Designing a minibinder against a DUF2480 family protein

The target is a DUF2480 family protein from Cyclobacterium xiamenense, possibly a single domain of it.

Target sequence: MSEIKNRVASSPIVTIDLESFYEKGDRILFDLEPLLFQGIVVKEKEFRQQVKELDLSVYADKMVGIHCSVDAIIPTWALMLVAVRLREAAREVVIGDLKDLEIHLMAKALRQLDLEALRDKPVVVKGCSKLPVPDYAYGELVRLVLPVVKSLMFGEACSTVPVYKRPKVQGN

Starting binder, a 64-residue minibinder: DDEDFKHFFEGLGKEQILRLFKKIVYHYRKSKSPELRKEFRRIIDNFLKKYGEEYYEEFKKALQ

Predicted structure:
């Protein structure tokens, strides 16, 4: 007779360290101001020529945010032209500042999270990070894992703060 | 050559158009370079040509 063991399998706690999802490498901002007529407005012919003439070597293998240091109104198509050009050399390109860049990088990395490895497990999100992990990453982690985890905690190995516990299905 | 203005307004909403117009007028008035003043005036004229009837009162206020 095969033994049917009716016991909850002891699941090891899975620890997630968002520092391990932090994309390492140089961050740089591309400033639109020098491409603007008098720092104010896009003149299309001049702008297209300046984008064509950009020295891309300074952006090689860098993670780039496209921003404007002056209060100018930039048409979306002009932002897209710069993004297209920078992607010829840069590792990553976003239209946004450093905060937007960090969000993009973390969102991209968190797509690699193996949700099936977390299914029905107690999960601890590590509370200390030496790298500047944005708060966005913690919120996105919650969104991704809540459908599959048994519970979610925040903290270190011996000191955790409960955040979520999956409701039990009510019996008949 | 109006290639600088071919898509100048493309993708801009009313609020952005009015904000940009006010910025151009401000810099036109502050510029001491005849060449820059001519170029700012050329830009202003394109706003008036495209939107002068539609935004008449708003542009009139900005030019006062």
């Amino acid at each position: 007779m095969s033994e049917i063991k009716n016991r909850v399998a002891s699941s090891p706690i899975v620890t997630i360290d968002l520092e391990s999802f932090y994309e390492k490498g140089d961050r740089i901002l591309f400033d639109l101001e020098p491409l603007l007529f008098q720092g104010i407005v896009v003149k299309e012919k001049e702008f297209r020529q300046q984008v064509k003439e950009l020295d891309l070597s300074v952006y090689a293998d860098k993670m780039v945010g496209i921003h404007c240091s002056v209060d100018a109104i930039i048409p979306t198509w002009a932002l897209m032209l710069v993004a297209v050009r920078l992607r010829e050399a840069a590792r990553e390109v976003v239209i946004g500042d450093l905060k937007d860049l960090e969000i993009h990088l973390m969102a991209k990395a968190l797509r690699q999270l193996d949700l099936e490895a977390l299914r029905d497990k107690p999960v601890v999100v590590k509370g200390c990070s030496k790298l500047p992990v944005p708060d966005y990453a913690y919120g996105e982690l919650v969104r991704l894992v809540l459908p599959v985890v048994k519970s979610l905690m925040f903290g270190e190995a011996c000191s955790t703060v409960p955040v979520y516990k999956r409701p039990k299905v009510q019996g008949n | 050559d109006d290639e600088d203005f071919k898509h100048f307004f493309e993708g801009l909403g009313k609020e952005q158009i009015l904000r940009l117009f006010k910025k151009i007028v401000y810099h036109y008035r502050k510029s001491k370079s005849p060449e820059l003043r001519k170029e700012f005036r050329r830009i202003i004229d394109n706003f008036l040509k495209k939107y002068g009837e539609e935004y008449y009162e708003e542009f009139k206020k900005a030019l006062q």

The site includes the target's loop residues Phe37, Gln38, Ile40, Val41, Val42, Lys43, Asp71, Ile73, Ile74 and Pro75, and its helical residues Glu44, Lys45, Glu46 and Trp77. All structures and binding changes here come from computation, and none is measured. Each candidate carries substitutions in the binder and is compared with the parent, the best design so far, which is initially the starting binder.

Is the E3R, K6M, R42L candidate predicted to bind the target more strongly?

Prediction: No, it appears to bind more weakly. In the parent's first helix, Glu3 grazes target Glu44 and Lys45, and Lys6 grazes Glu44. Binder Arg42, in the third helix, sits near the like-charged target Lys43. Removing that repulsion might seem helpful, but the candidate has no reliable modelled pose to explain the result.

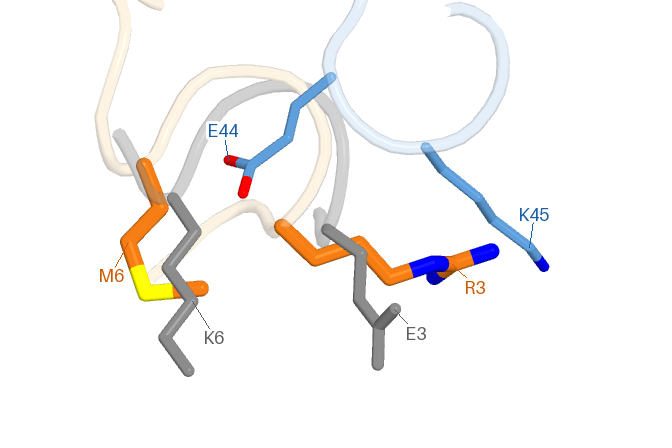
E3R and K6M near target Glu44 and Lys45, with old side chains gray, new ones orange and target residues blue. These views use one predicted model apiece and draw its polar contacts as dashes; the discussion ignores those that don't recur across predictions.

Do H7K and E39I tend to improve or spoil binding?

Prediction: They tend to spoil it badly. Binder His7 packs against and hydrogen bonds to target Glu44 and Trp77. Binder Glu39, in the third helix, rests on target Phe37 and forms a salt bridge with Lys43. The new pose is uncertain, but lysine lacks the ring and isoleucine the charge, so either could be costly.

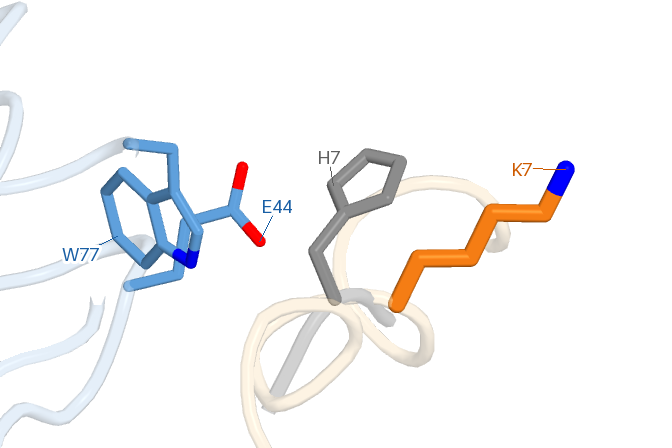
H7K beside target Glu44 and Trp77.

Briefly: D1L, D4E and K6L, and binding?

Prediction: They impair it. Binder Asp1 pairs with target Lys45, a salt bridge leucine cannot make. Binder Asp4 lies against target Lys43 and hydrogen bonds to the Lys45 backbone, close to the like-charged Glu46, while binder Lys6 is peripheral. With no dependable pose, the loss cannot be assigned.

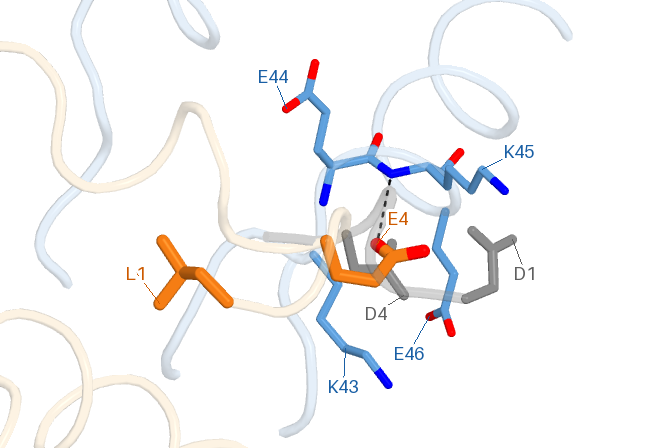
D4E and D1L with target Lys43, Glu44, Lys45 and Glu46.

Do L36Y and E39D give better affinity than the parent has?

Prediction: No, far poorer affinity. Binder Leu36, in the third helix, packs against target Phe37 and Gln38. Tyrosine may be too bulky there, and aspartate at 39 may be too short to reach target Lys43. The candidate cannot be placed with confidence, so both ideas are inferences.

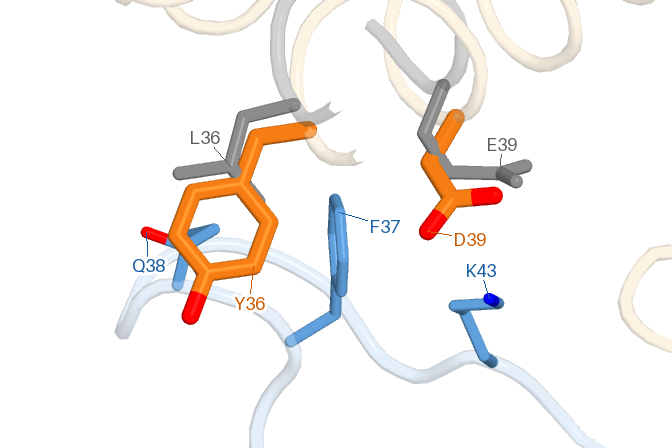
L36Y and E39D near target Phe37, Gln38 and Lys43.

With L12Q and R42I, is binding increased, decreased or unchanged?

Prediction: Greatly decreased. Binder Leu12, in the loop after the first helix, rests on target Pro75, whose nonpolar ring probably suits glutamine poorly. Removing the binder's charge at 42 again brings no net gain. No trustworthy pose emerges.

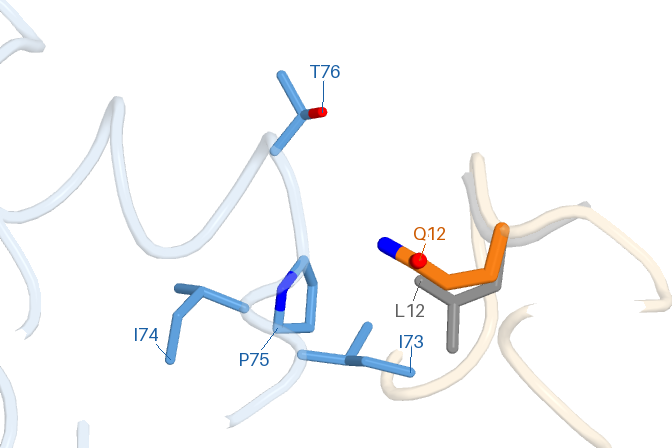
L12Q beside target Ile73, Ile74, Pro75 and Thr76.

Is the L36S, F40L candidate predicted to bind more strongly?

Prediction: No, it appears to bind more weakly. Binder Leu36 and Phe40 together cover target Phe37 and Gln38, and Phe40 also reaches Ile40. Both replacements are smaller and plausibly leave this patch less covered, though the new arrangement is unresolved.

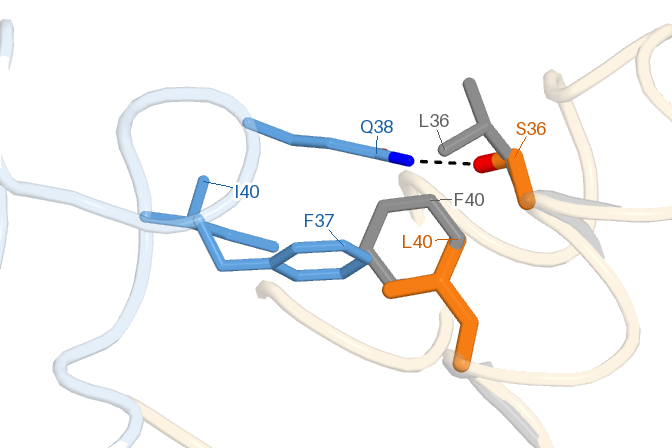
F40L and L36S with target Phe37, Gln38 and Ile40.

Do D4E and K6M tend to improve or spoil binding?

Prediction: They tend to spoil it severely. Glutamate keeps the charge of binder Asp4 but is longer, which may misplace its hydrogen bond to the target Lys45 backbone. Methionine also removes the binder's positive charge near target Glu44. The pose is too uncertain to separate these effects.

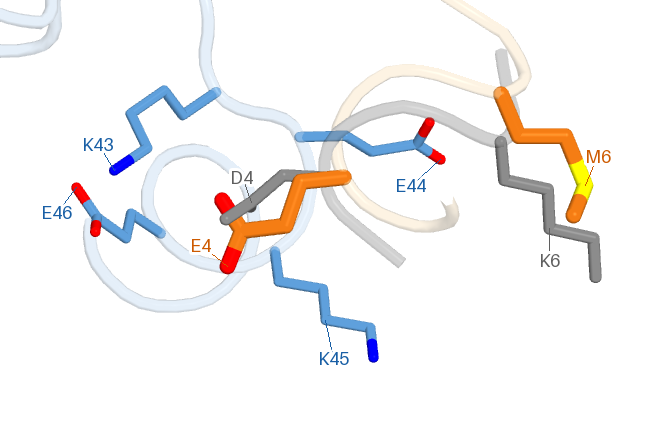
D4E and K6M near target Lys43, Glu44, Lys45 and Glu46.

Briefly: D4E, L20M and K23N, and binding?

Prediction: They impair it. In the binder's second helix, Leu20 packs against target Val41 and Ile73, while Lys23 holds Asp71 through a salt bridge and a backbone hydrogen bond. Asparagine cannot keep that bridge, but D4E recurs here too, and no reliable pose shows which change matters.

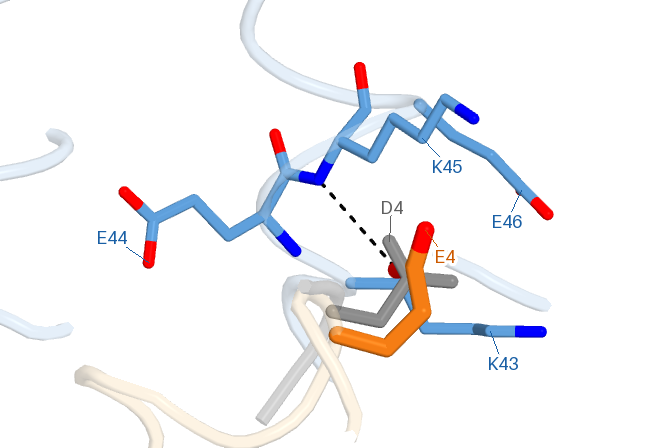
D4E with target Lys43, Glu44, Lys45 and Glu46.

Do H27Y and E39A give better affinity than the parent has?

Prediction: No, much poorer affinity. Binder His27, in the second helix, leans on target Ile40, and tyrosine needs more room. Alanine at 39 has neither the charge for target Lys43 nor much surface for Phe37. The candidate's own contacts remain uncertain.

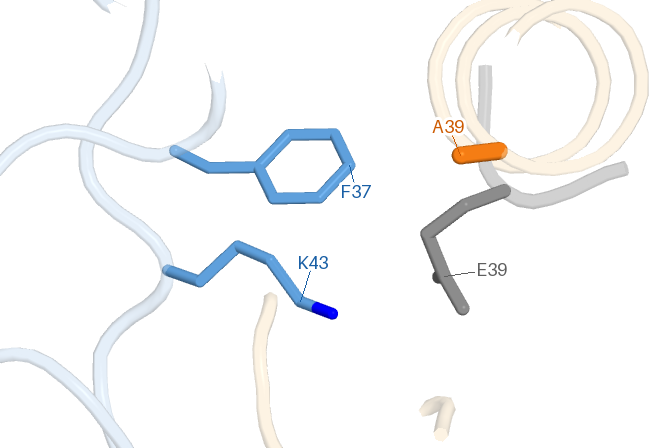
E39A beside target Phe37 and Lys43.

With H7N, F9V and E39Y, is binding increased, decreased or unchanged?

Prediction: Sharply decreased. Binder Phe9 has no steady target contact in the parent. Asparagine at 7 can hydrogen bond but offers no ring to target Trp77, and tyrosine at 39 gives up the salt bridge to target Lys43. These are plausible costs, with no firm pose to confirm them.

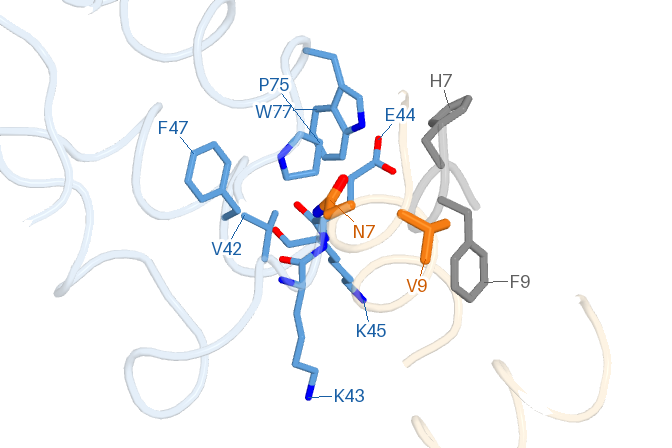
H7N and F9V, overlaid on the parent's pose, near target Lys43, Glu44, Pro75 and Trp77.

Is the H27F, E39L candidate predicted to bind more strongly?

Prediction: No, it appears to bind far more weakly. Nonpolar side chains might seem suited to target Ile40 and Phe37, which binder His27 and Glu39 respectively touch, yet no convincing pose results. Both changes at 27 have come with the loss of Glu39, so His27's own importance is unclear.

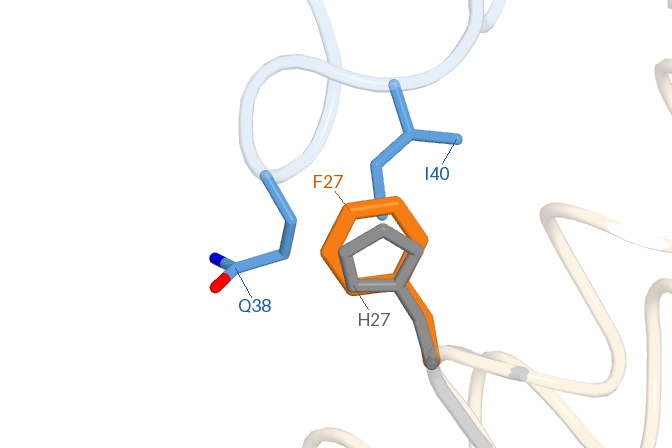
H27F, overlaid on the parent's pose, beside target Gln38 and Ile40.

Do F8G, Q16N and F40Y tend to improve or spoil binding?

Prediction: They tend to improve it, and this candidate becomes the parent. Binder Gly8 gives up Phe8's packing on target Val41 but makes a backbone hydrogen bond to Trp77, while binder Phe9 takes over at Val41. Asn16, in the second helix, touches target Ile73 as Gln16 did. Tyr40 keeps an aromatic ring on target Phe37 and Ile40 but leaves Gln38.

Elsewhere, binder Lys23 gains target Ile40, His7 loses target Trp77, and Asp1 loses its salt bridge. The interface rearranges, and no single substitution can take the credit.

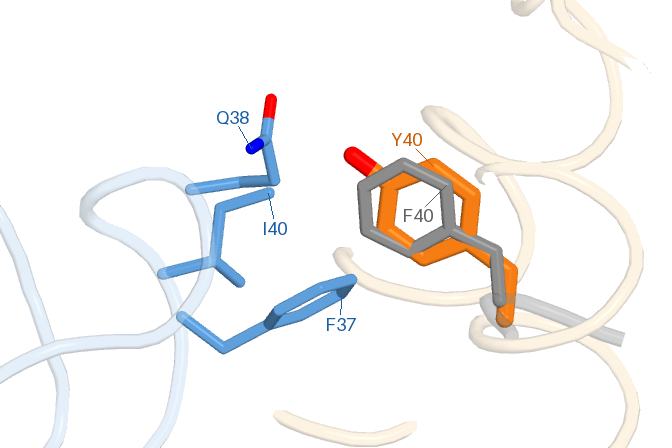
F40Y with target Phe37, Gln38 and Ile40.

Briefly: G8M and N46V, and binding?

Prediction: They improve it, and both carry forward into the new parent. Binder Met8 only brushes target Pro75 and drops Gly8's hydrogen bond, but His7 regains its packing and backbone hydrogen bond with target Trp77. Binder Phe9, Leu12 and Lys23 lose their contacts with target Val41, Pro75 and Ile40, respectively. Binder position 46, in the third helix, has no steady target contact before or after. The contacts do not clearly explain the gain, though methionine may steady the first helix better than glycine.

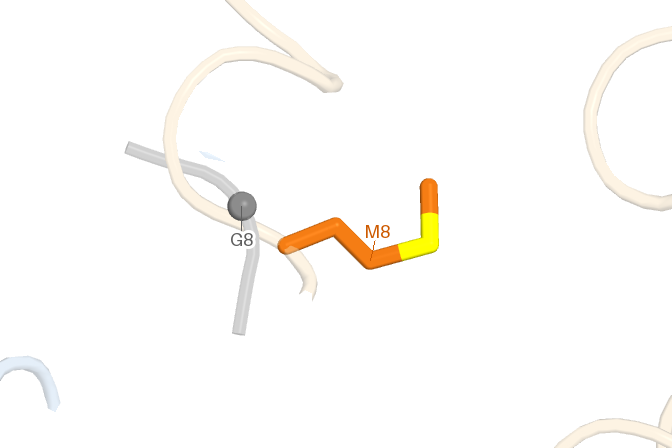
A close-up of G8M, with no target residue near enough to be drawn.

Do E3F, D4N and N16Y give better affinity than the parent has?

Prediction: No, far poorer affinity. Binder Phe3 packs on target Lys45 as Glu3 now does, but without the complementary charge. Tyr16 keeps Asn16's contact with target Ile73. At binder position 4, asparagine gives up the parent's salt bridge to target Lys43, packing on Lys45 and hydrogen bond to the Glu46 backbone. It gains a bond to the Glu44 backbone and avoids repelling Glu46. These mixed changes leave the cause open.

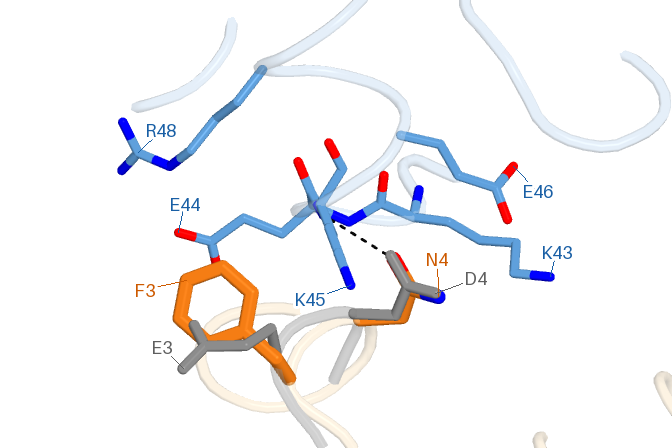
D4N and E3F near target Lys43, Glu44, Lys45, Glu46 and Arg48.

With E3D, N16D and I17T, is binding increased, decreased or unchanged?

Prediction: Greatly decreased. The shorter binder Asp3 leaves target Lys45 and only skims Glu44. Binder Asp4 and His7 lose backbone hydrogen bonds with target Glu46 and Glu44, respectively. Asp16 still touches target Ile73, placing a charge against a nonpolar side chain, which may be unfavorable. Binder position 17 stays clear of the target.

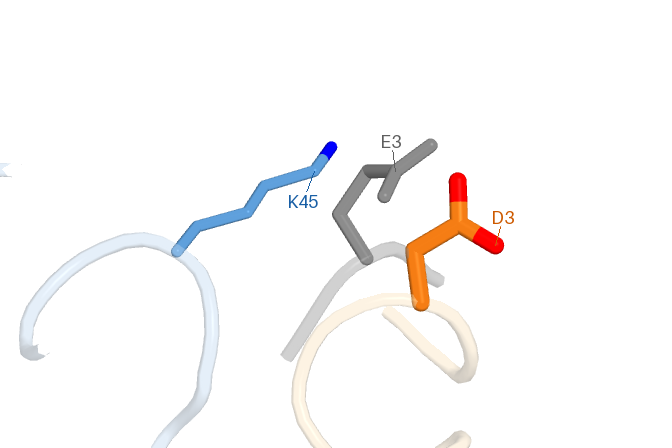
E3D beside target Lys45.

Is the D4N, L12F candidate predicted to bind more strongly?

Prediction: Yes, it appears to bind more strongly, and it becomes the parent. Binder Leu12 touches only target Ile73 in the outgoing parent, whereas Phe12 spreads across Ile73, Ile74 and Pro75. Binder Asn4 trades the salt bridge to target Lys43 for hydrogen bonds along the backbone of Glu44, Lys45 and Glu46, without charge repulsion. Binder His7 loses its backbone bond to target Glu44, and Arg42 no longer sits near target Lys43.

Broader nonpolar packing is a plausible source of the gain, but is not isolated. D4N also appears in a much weaker candidate, so its value may depend on the accompanying substitutions.

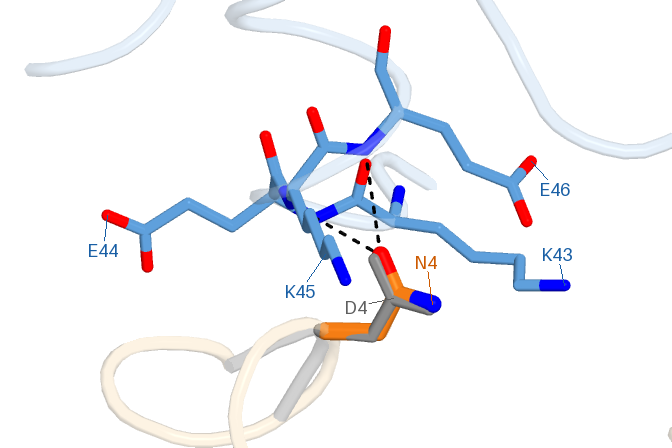
D4N with target Lys43, Glu44, Lys45 and Glu46.

Do E3D and R19P tend to improve or spoil binding?

Prediction: They tend to spoil it heavily. Binder Arg19 forms a salt bridge with target Asp71 and packs on Ile73. Proline does neither and may distort the second helix. Asp3 again loses its hold on target Lys45, and binder Asn4, His7 and Phe12 shed contacts. New ones from binder Met8, Phe9 and Glu10, to target Val41, Ile73 and Thr76 respectively, apparently do not compensate.

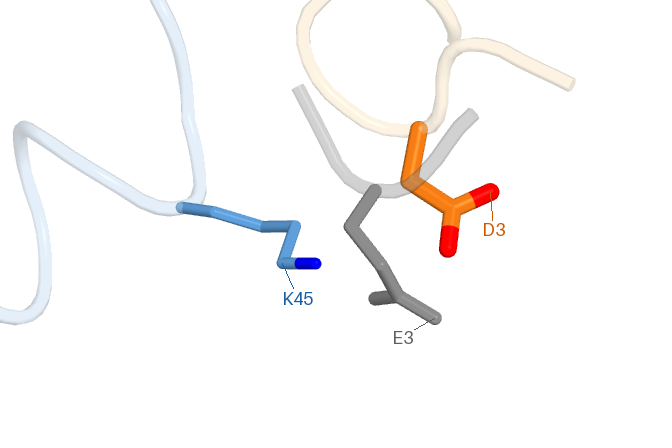
E3D near target Lys45.

Briefly: E3D, H7G and F12L, and binding?

Prediction: They impair it greatly. Binder Gly7 makes backbone hydrogen bonds with target Glu44 and Trp77 but lacks His7's packing on both and its side-chain bond to Glu44. Leu12 keeps target Ile73 and Pro75 but misses Ile74, and Asp3 scarcely reaches target Lys45. Binder Met8 gains target Val41, but all three side chains shrink, and the lost packing probably dominates.

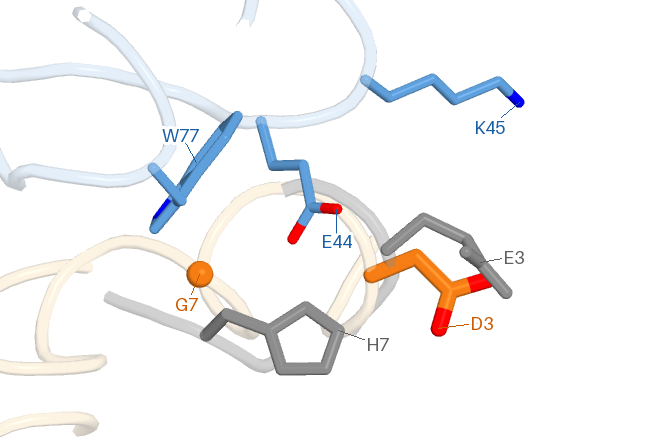
H7G and E3D with target Glu44, Lys45 and Trp77.

Do E39F and Y40L give better affinity than the parent has?

Prediction: No, much poorer affinity. Phenylalanine cannot reproduce binder Glu39's salt bridge to target Lys43, and leucine removes binder Tyr40's ring from target Phe37 and Ile40. The pose is unreliable, but the result matches earlier losses of that charge or that ring.

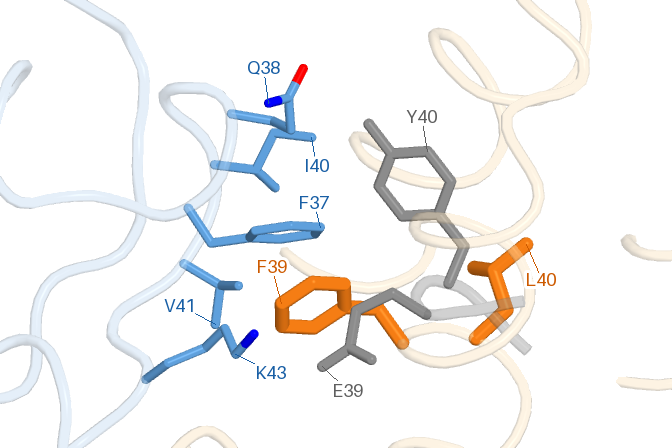
E39F and Y40L, overlaid on the parent's pose, near target Phe37, Gln38, Ile40, Val41 and Lys43.

The best design overall is the D4N, L12F candidate, which differs from the start by D4N, F8M, L12F, Q16N, F40Y and N46V. It is predicted to bind far better than the starting binder, and its interface is modelled with confidence.

Final sequence: DDENFKHMFEGFGKENILRLFKKIVYHYRKSKSPELRKEYRRIIDVFLKKYGEEYYEEFKKALQ

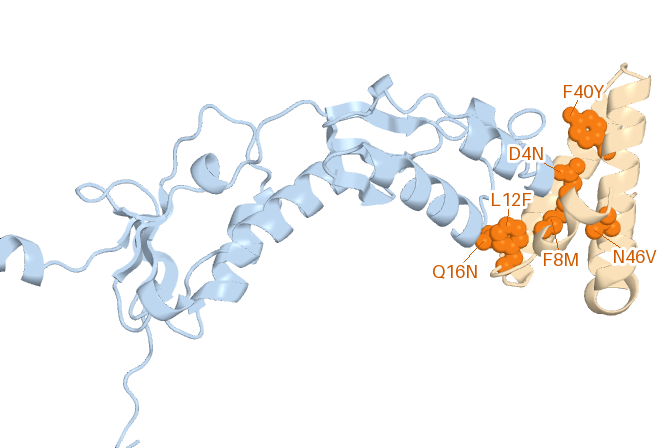
The final complex, with the target pale blue, the binder pale orange and side chains that differ from the start as orange spheres.

The predictions favor broad nonpolar packing bordered by well-placed polar groups, though every candidate combines substitutions, so each positional preference is an inference. On the binder, they favor phenylalanine at 12 over target Ile73, Ile74 and Pro75, and an aromatic ring at 40 against target Phe37 and Ile40. Binder Leu36 and Ile43 add to the cover of target Phe37, Leu20 lies on target Val41 and Ile73, His27 on target Ile40, and Glu10 on target Trp77.

For polar contacts, the predictions favor glutamate at 39 for target Lys43, positive Arg19 and Lys23 for target Asp71, and histidine at 7 between target Glu44 and Trp77. They also favor glutamate at 3 against target Lys45, a short hydrogen-bonding side chain at 4 for the neighboring target backbone, and a small neutral one at 16 beside target Ile73.

They argue against replacing binder Glu39, His7 or Glu3, lengthening position 4 to glutamate, putting a polar side chain at 12, shrinking position 40 to leucine, or introducing proline into the second helix.